# Fitting a minibinder to the surface of CutA

On CutA, a bacterial divalent ion tolerance protein, two helices form a partly hydrophobic surface bordered by charged side chains and a loop with exposed backbone. A 63-residue minibinder covers this surface with two helices of its own, while its N-terminal loop runs alongside the target's loop.

Target sequence: MLVMCTVPNRDTAEILAKALVESRLAACVAIQPPGESVYRWEGRLEKSTELTLFIKTTREGYPALEAAIVRLHPYEVPEILAFDAAGLPAYMKWVSDSVIASSPLLSDSGEE

Starting binder: GSSSKPPPQRKSKEEFLEALQEFMEAFIEALERRAENEEEKEEARQEAEEILEILLELFKKQF

In silico complex, binder last:
Amino acid sequence: MLVMCTVPNRDTAEILAKALVESRLAACVAIQPPGESVYRWEGRLEKSTELTLFIKTTREGYPALEAAIVRLHPYEVPEILAFDAAGLPAYMKWVSDSVIASSPLLSDSGEE
Amino acid sequence: GSSSKPPPQRKSKEEFLEALQEFMEAFIEALERRAENEEEKEEARQEAEEILEILLELFKKQF
């Protein structure tokens, strides 16, 4: 599973990425260079400078990852988007081995 | 729909501290339930300490 999350600055990006990997909620977090978000607010176009994180985890581990990001993120409602991904089997196995997924202790995906 | 939704709003200091505590509690519970022997319990303790240091740094950077 590929998860996109947006953060307001590099310090947040680096520390959040470190926390997610060290807690084994993510196998890898790729920190993108700063970019601009464009959106409409109160009838006007607004721009914000933000960084995107590409987070790799398992479908089983995603609910715990989402909850962790919500808690650790400085915003009340962070941008979190999750995508199912097909990938190289050896890479996907490495992702699975890197994440805490041996027990349904934290949450259930609702599958099977 | 309305365009009145605000841009991202920051948590207060107290909200953020509570959220960090909730994360630590959940993480420790997961590690403790996974540990099956004394070696794994010691590894879990070390992991918890490392995570705590990271969360304290995150908190300091925000406040």

Every structure here is predicted, and each verdict on binding comes from scoring the modelled interface, with nothing measured. Each variant is made from, and compared with, the best design so far, called the template.

## The N-terminal loop and the paired helices

The first variant combines Lys5Gln and Gln9Arg in the binder's loop. Lys5 grazes target Trp41, while Gln9 shares a backbone hydrogen bond with target Glu76. Predicted binding is stronger, and this becomes the template. Arg9 keeps the bond and adds packing and a salt bridge to that glutamate, binder Arg10 gains contact with target Pro8, and Gln5 has no lasting partner. The charge pair may explain the gain, though neither substitution is tested alone.

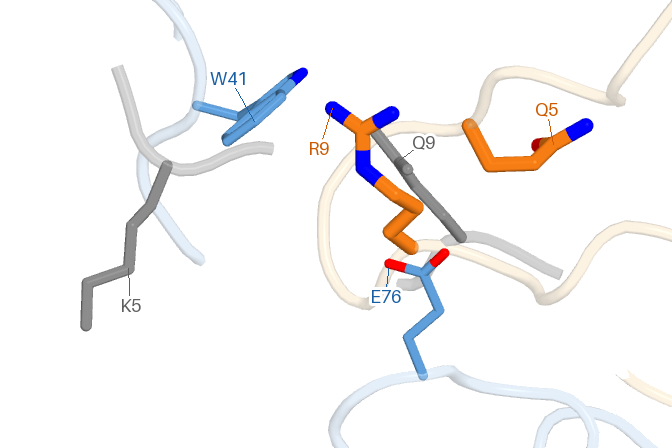
Gln9Arg and Lys5Gln with target Trp41 and Glu76, showing old side chains in gray, new ones in orange and target residues in blue. Here and below, any dashes link polar atoms that lie close in one sampled model; the text counts only contacts that most of the models share.

In the helices, Ala26Asp joins Ile54Ala and Leu55Ala. Ala26 brushes target Arg71 and Leu105, Ile54 lies against target Lys18, Ala19 and Glu22, and Leu55 meets target Leu72. The variant is far less likely to bind, by the model, and cannot be placed reliably. Trimming two hydrophobic side chains while adding a charge probably undermines the packing.

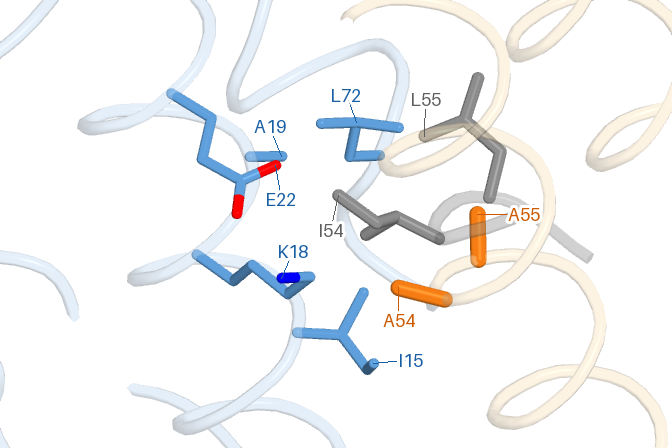
Ile54Ala and Leu55Ala with target Ile15, Lys18, Ala19, Glu22 and Leu72.

Ala26Leu changes the same lightly engaged alanine, together with Glu29Arg and Gln62Asn. Glu29 has no steady partner, while Gln62 hydrogen-bonds to target Thr12 and touches target Pro74. This set is computed to be favorable and is carried forward. Leu26 rests on target Leu105, Arg29 stays free, and Asn62 keeps only the proline contact; binder Leu55 loses touch with target Leu72. Added hydrophobic contact at position 26 is one possible contributor.

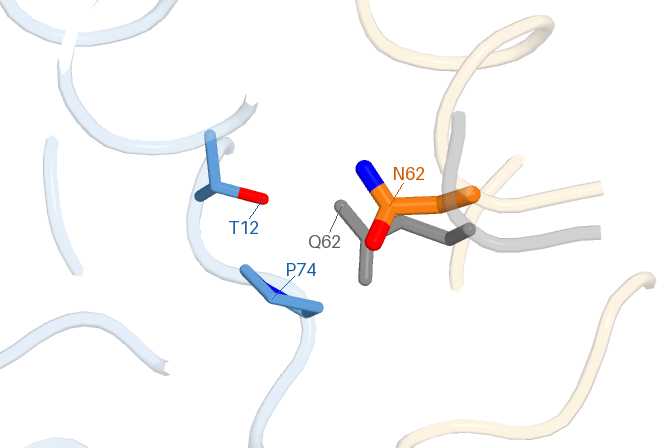
Gln62Asn with target Thr12 and Pro74.

Next come Pro7Gly, where the loop's proline leans on target Trp41, and Ala19Glu, where the first helix meets target Arg71. The pair is inferior by the score. Gly7 only skims target Tyr39 and Trp41, although binder Pro6 gains target Glu46. Glu19 touches the arginine without forming a salt bridge, so its charge may be poorly compensated.

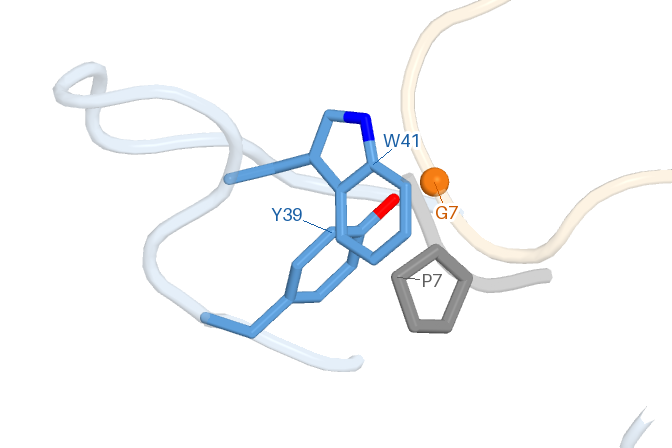
Pro7Gly with target Tyr39 and Trp41.

Lys11Glu, Phe23Met and Ala30Ser span the loop and first helix. Lys11 hydrogen-bonds to the backbone of target Val70, Arg71 and His73. Phe23 sits among target Leu25, Ala68, Arg71 and Leu72, and Ala30 touches target Pro104. Predicted binding is much weaker, with no dependable bound arrangement. Glutamate cannot replace lysine as a donor to backbone carbonyls, a plausible cause, though the other substitutions may contribute.

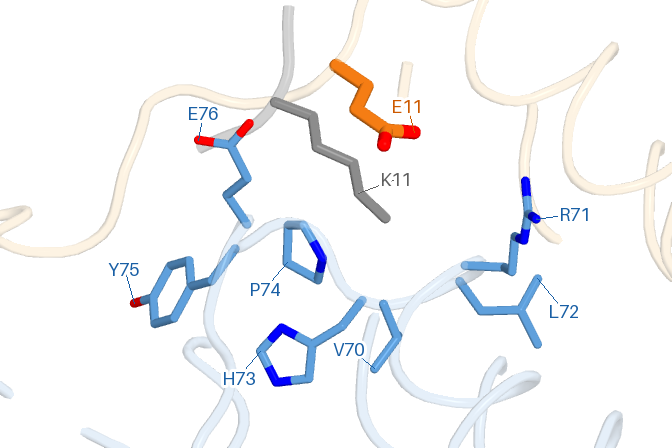
Lys11Glu with the target segment from Val70 to Glu76.

Pro7Gly returns, now with Ile51Met in the second helix. Pro7 contacts target Trp41, and Ile51 contacts target Glu22 and Ser23. The variant is superior by the score and becomes the template. The backbone of Gly7 hydrogen-bonds to the tryptophan, and Met51 reaches target Ala19 as well as both earlier partners. The flexible methionine may fill this patch better. Since Gly7 also appears in a losing variant, its own value is uncertain.

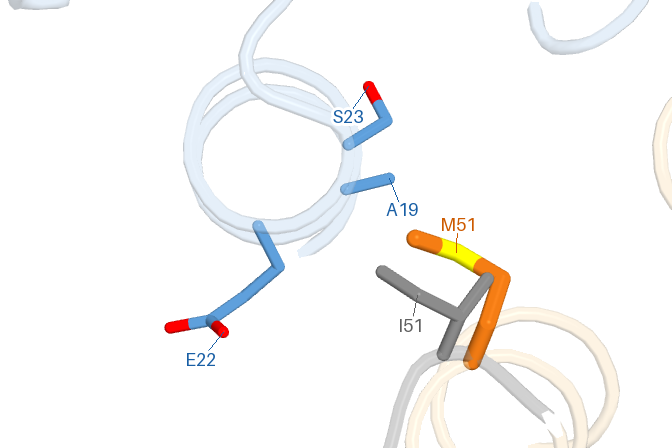
Ile51Met with target Ala19, Glu22 and Ser23.

## The binder's outer surface and the target's C-terminal stretch

Ser2Pro and Glu25Arg alter loop and first-helix residues with no persistent target contact. Predicted binding is about the same, so the template stays. Neither new residue engages CutA. Contacts shift elsewhere, with binder Leu26 regaining target Leu105 and binder Arg34 losing a hydrogen bond to target Ser102, to no clear net effect.

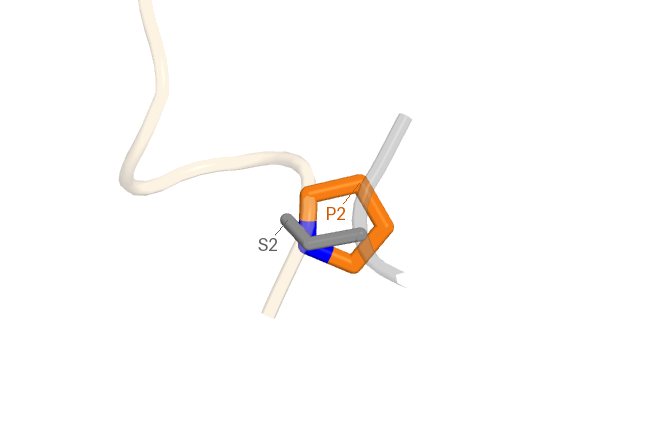
Ser2Pro, with no target residue near enough to draw.

Ala19Leu, Ala30Glu and Arg33Met run along the first helix. Binder Ala19 touches target Arg71, Ala30 meets target Pro104 and Leu105, and Arg33 forms a salt bridge with target Asp108. The combination is computed to be roughly neutral and is not kept. Leu19 retains the arginine contact, Glu30 hydrogen-bonds to target Ser103 and touches target Leu106, and Met33 rests on target Leu105. These contacts may offset the lost bridge.

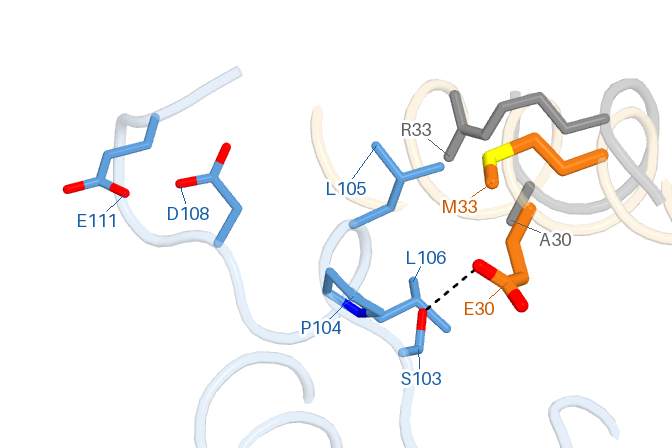
Ala30Glu and Arg33Met with target Ser103, Pro104, Leu105, Leu106 and Asp108.

Glu25Arg and Glu38Arg reverse one charge on each helix, both at sites without a regular target partner. By the model, this variant is about as likely to bind as the template, which stands. Both arginines remain unengaged, probably explaining the indifference.

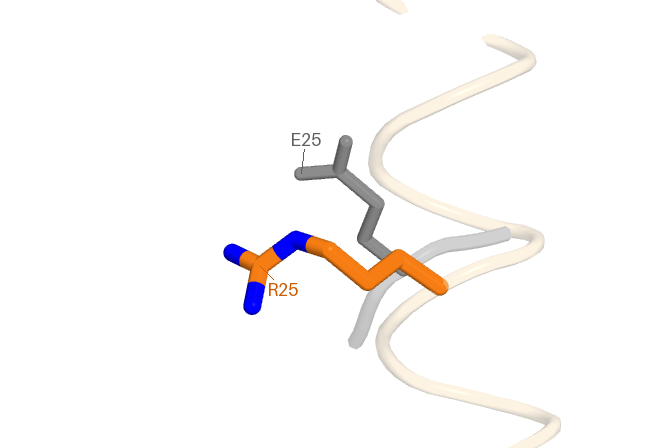
Glu25Arg, with no target residue within drawing range.

Another variant pairs Ser2Pro with Leu52Arg in the second helix. Neither original residue holds on to CutA. The result is about level by the score, and the template is retained. The replacements find no partners either, and a new contact between binder Leu58 and target Thr12 brings no evident benefit.

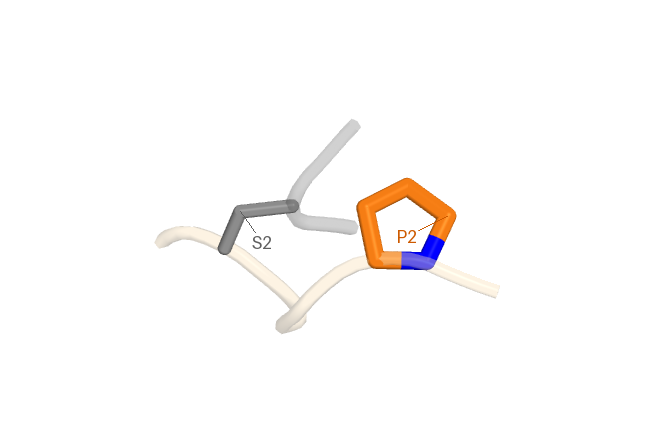
Ser2Pro, with no target residue close enough to appear.

## Around target Glu76 and along the helical edges

Gly7Ala and Arg9Lys in the loop accompany Glu57Arg in the second helix. Gly7 and Arg9 make backbone hydrogen bonds to target Trp41 and Glu76 respectively, and Glu57 lies against target Ile15. The set is computed to be unfavorable. Ala7 trades its hydrogen bond for packing, while Arg57 keeps its contact but brings positive charge near target Lys18. Either cost might outweigh the salt bridge that Lys9 forms with target Glu76.

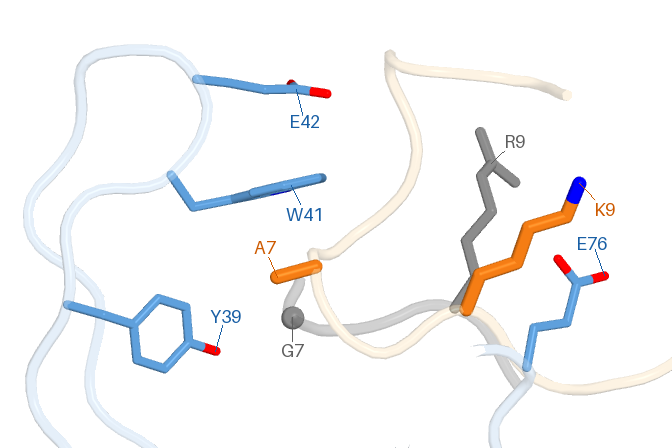
Arg9Lys and Gly7Ala with target Tyr39, Trp41, Glu42 and Glu76.

Arg9Val, Arg33Lys and Arg34His replace three arginines that contact target Glu76, Asp108 and the Ser102 backbone, respectively. Predicted binding hardly changes, and the variant is not adopted. Val9 preserves both the backbone bond and the packing, Lys33 disengages, and His34 touches target Ser107. The backbone at position 9 appears to matter more than its charge in this template.

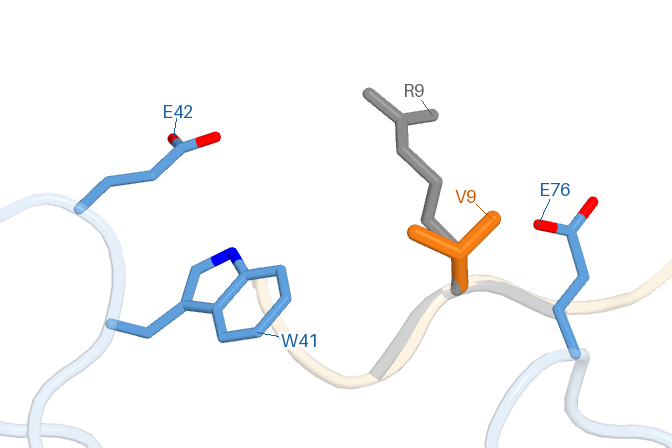
Arg9Val with target Trp41, Glu42 and Glu76.

Pro8Asp, Lys11Phe and Leu31Ser follow. Binder Pro8 nestles against target Tyr39 and Tyr75, the Lys11 side chain bonds to the target's backbone, and Leu31 touches target Pro104. This variant is far inferior by the score. Asp8 and Ser31 lose their partners. Phe11 keeps a backbone bond to target Pro74 and still lies against target Tyr75 and Glu76, but the side-chain hydrogen bonds vanish. Both polar and hydrophobic losses probably count.

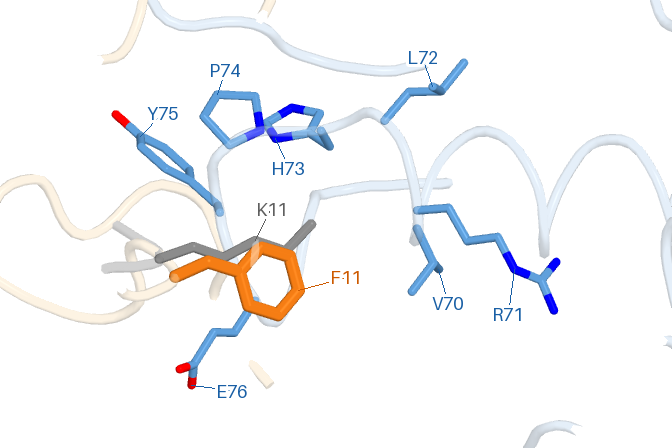
Lys11Phe with target residues Val70 through Glu76.

Pro8Tyr and Lys11Tyr revisit those loop contacts with the target's tyrosines and backbone, while Arg33Lys changes the partner of target Asp108. The model makes binding much less likely. Tyr8 keeps both tyrosine contacts and adds a hydrogen bond to target Glu50, whereas Lys33 comes free. Tyr11 preserves the packing but loses the bonds to target Val70, Arg71 and His73. Because Lys33 is tolerated in an earlier variant, position 11 is the leading suspect.

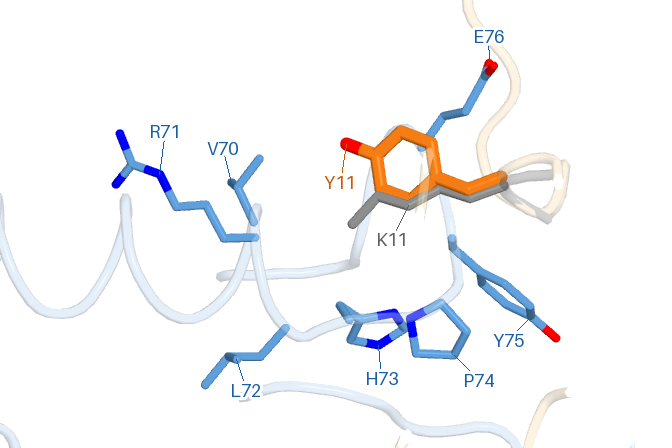
Lys11Tyr with the target stretch from Val70 to Glu76.

Arg9Tyr and Lys61Pro sit near opposite ends of the binder. Arg9 pairs with target Glu76, while Lys61 touches target Ile15 and forms a salt bridge with target Asp11. Together they are computed to be highly unfavorable. No trustworthy placement emerges, so contacts cannot explain the result. Proline removes the charge and may distort the helix end, though a cost from Tyr9 cannot be excluded.

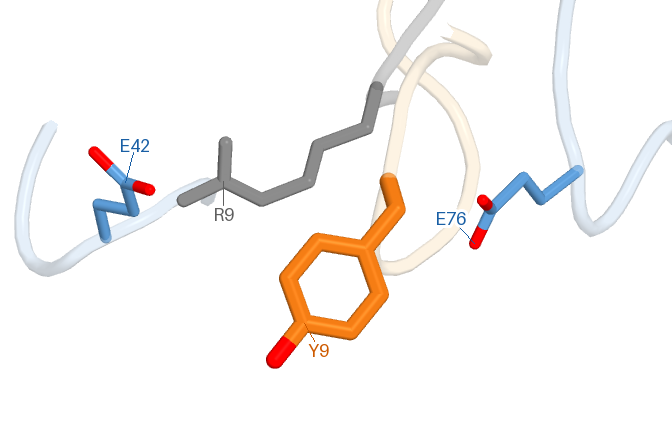
Arg9Tyr with target Glu42 and Glu76.

Lys11Tyr is then combined with Met51Tyr. Lys11 supplies hydrogen bonds to the target's backbone, and Met51 covers target Ala19, Glu22 and Ser23. Predicted binding is far weaker, and the binder's position becomes uncertain. This again fits a need for lysine at position 11, although a rigid ring at 51 might also crowd the target helix.

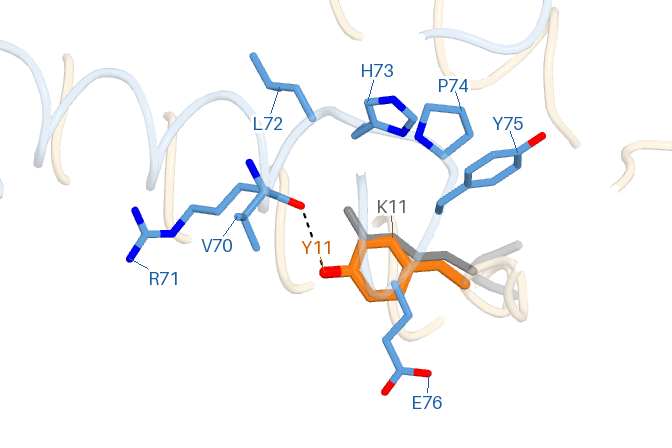
Lys11Tyr alongside target residues Val70 to Glu76.

Pro6Gly and Arg33Glu change a loop residue resting on target Glu46 and the helix residue paired with target Asp108. The score finds little difference, leaving the template in place. Gly6 makes a backbone hydrogen bond to target Tyr39, and Glu33 settles against target Pro104. As in earlier variants, the salt bridge at position 33 seems dispensable.

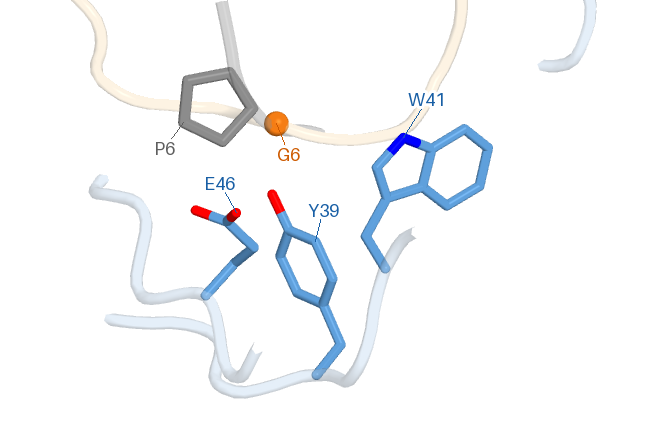
Pro6Gly with target Tyr39, Trp41 and Glu46.

## The whole interface

The best design is the template established by the sixth variant. It carries Lys5Gln, Pro7Gly, Gln9Arg, Ala26Leu, Glu29Arg, Ile51Met and Gln62Asn. Its predicted binding is much stronger than that of the starting binder, and its interface is modelled with confidence.

Final binder: GSSSQPGPRRKSKEEFLEALQEFMELFIRALERRAENEEEKEEARQEAEEMLEILLELFKKNF

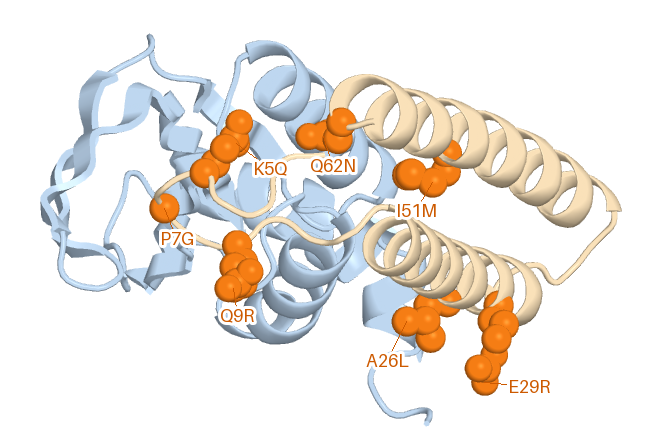
The final complex, with the target in pale blue, the binder in pale orange and side chains that differ from the start as orange spheres.

The predictions favor a binder loop that satisfies the target's exposed backbone. Binder Lys11 appears central, donating hydrogen bonds to target Val70, Arg71 and His73 where a helix ends. Every variant with an acidic or aromatic replacement fares far worse, although each carries other substitutions too. Backbone bonds from binder positions 7, 9 and 11 align the loop, and binder Pro8 fits against two target tyrosines. Position 9 accommodates arginine or valine.

On the helices, the predictions favor a broad hydrophobic face. Binder Phe16, Leu20, Phe23 and Leu58 surround target Leu72, while binder Met51 and Ile54 cover the patch around target Ala19. At the edge, binder Lys61 pairs with target Asp11, and Asn62 hydrogen-bonds to target Thr12. Binder positions 33 and 34 are more forgiving, and changes at 2, 25, 38 and 52 make little computed difference.

The combined substitutions suggest avoiding the loss of Lys11, alanines in place of the second helix's large hydrophobic residues, proline within that helix, and positive charge beside target Lys18.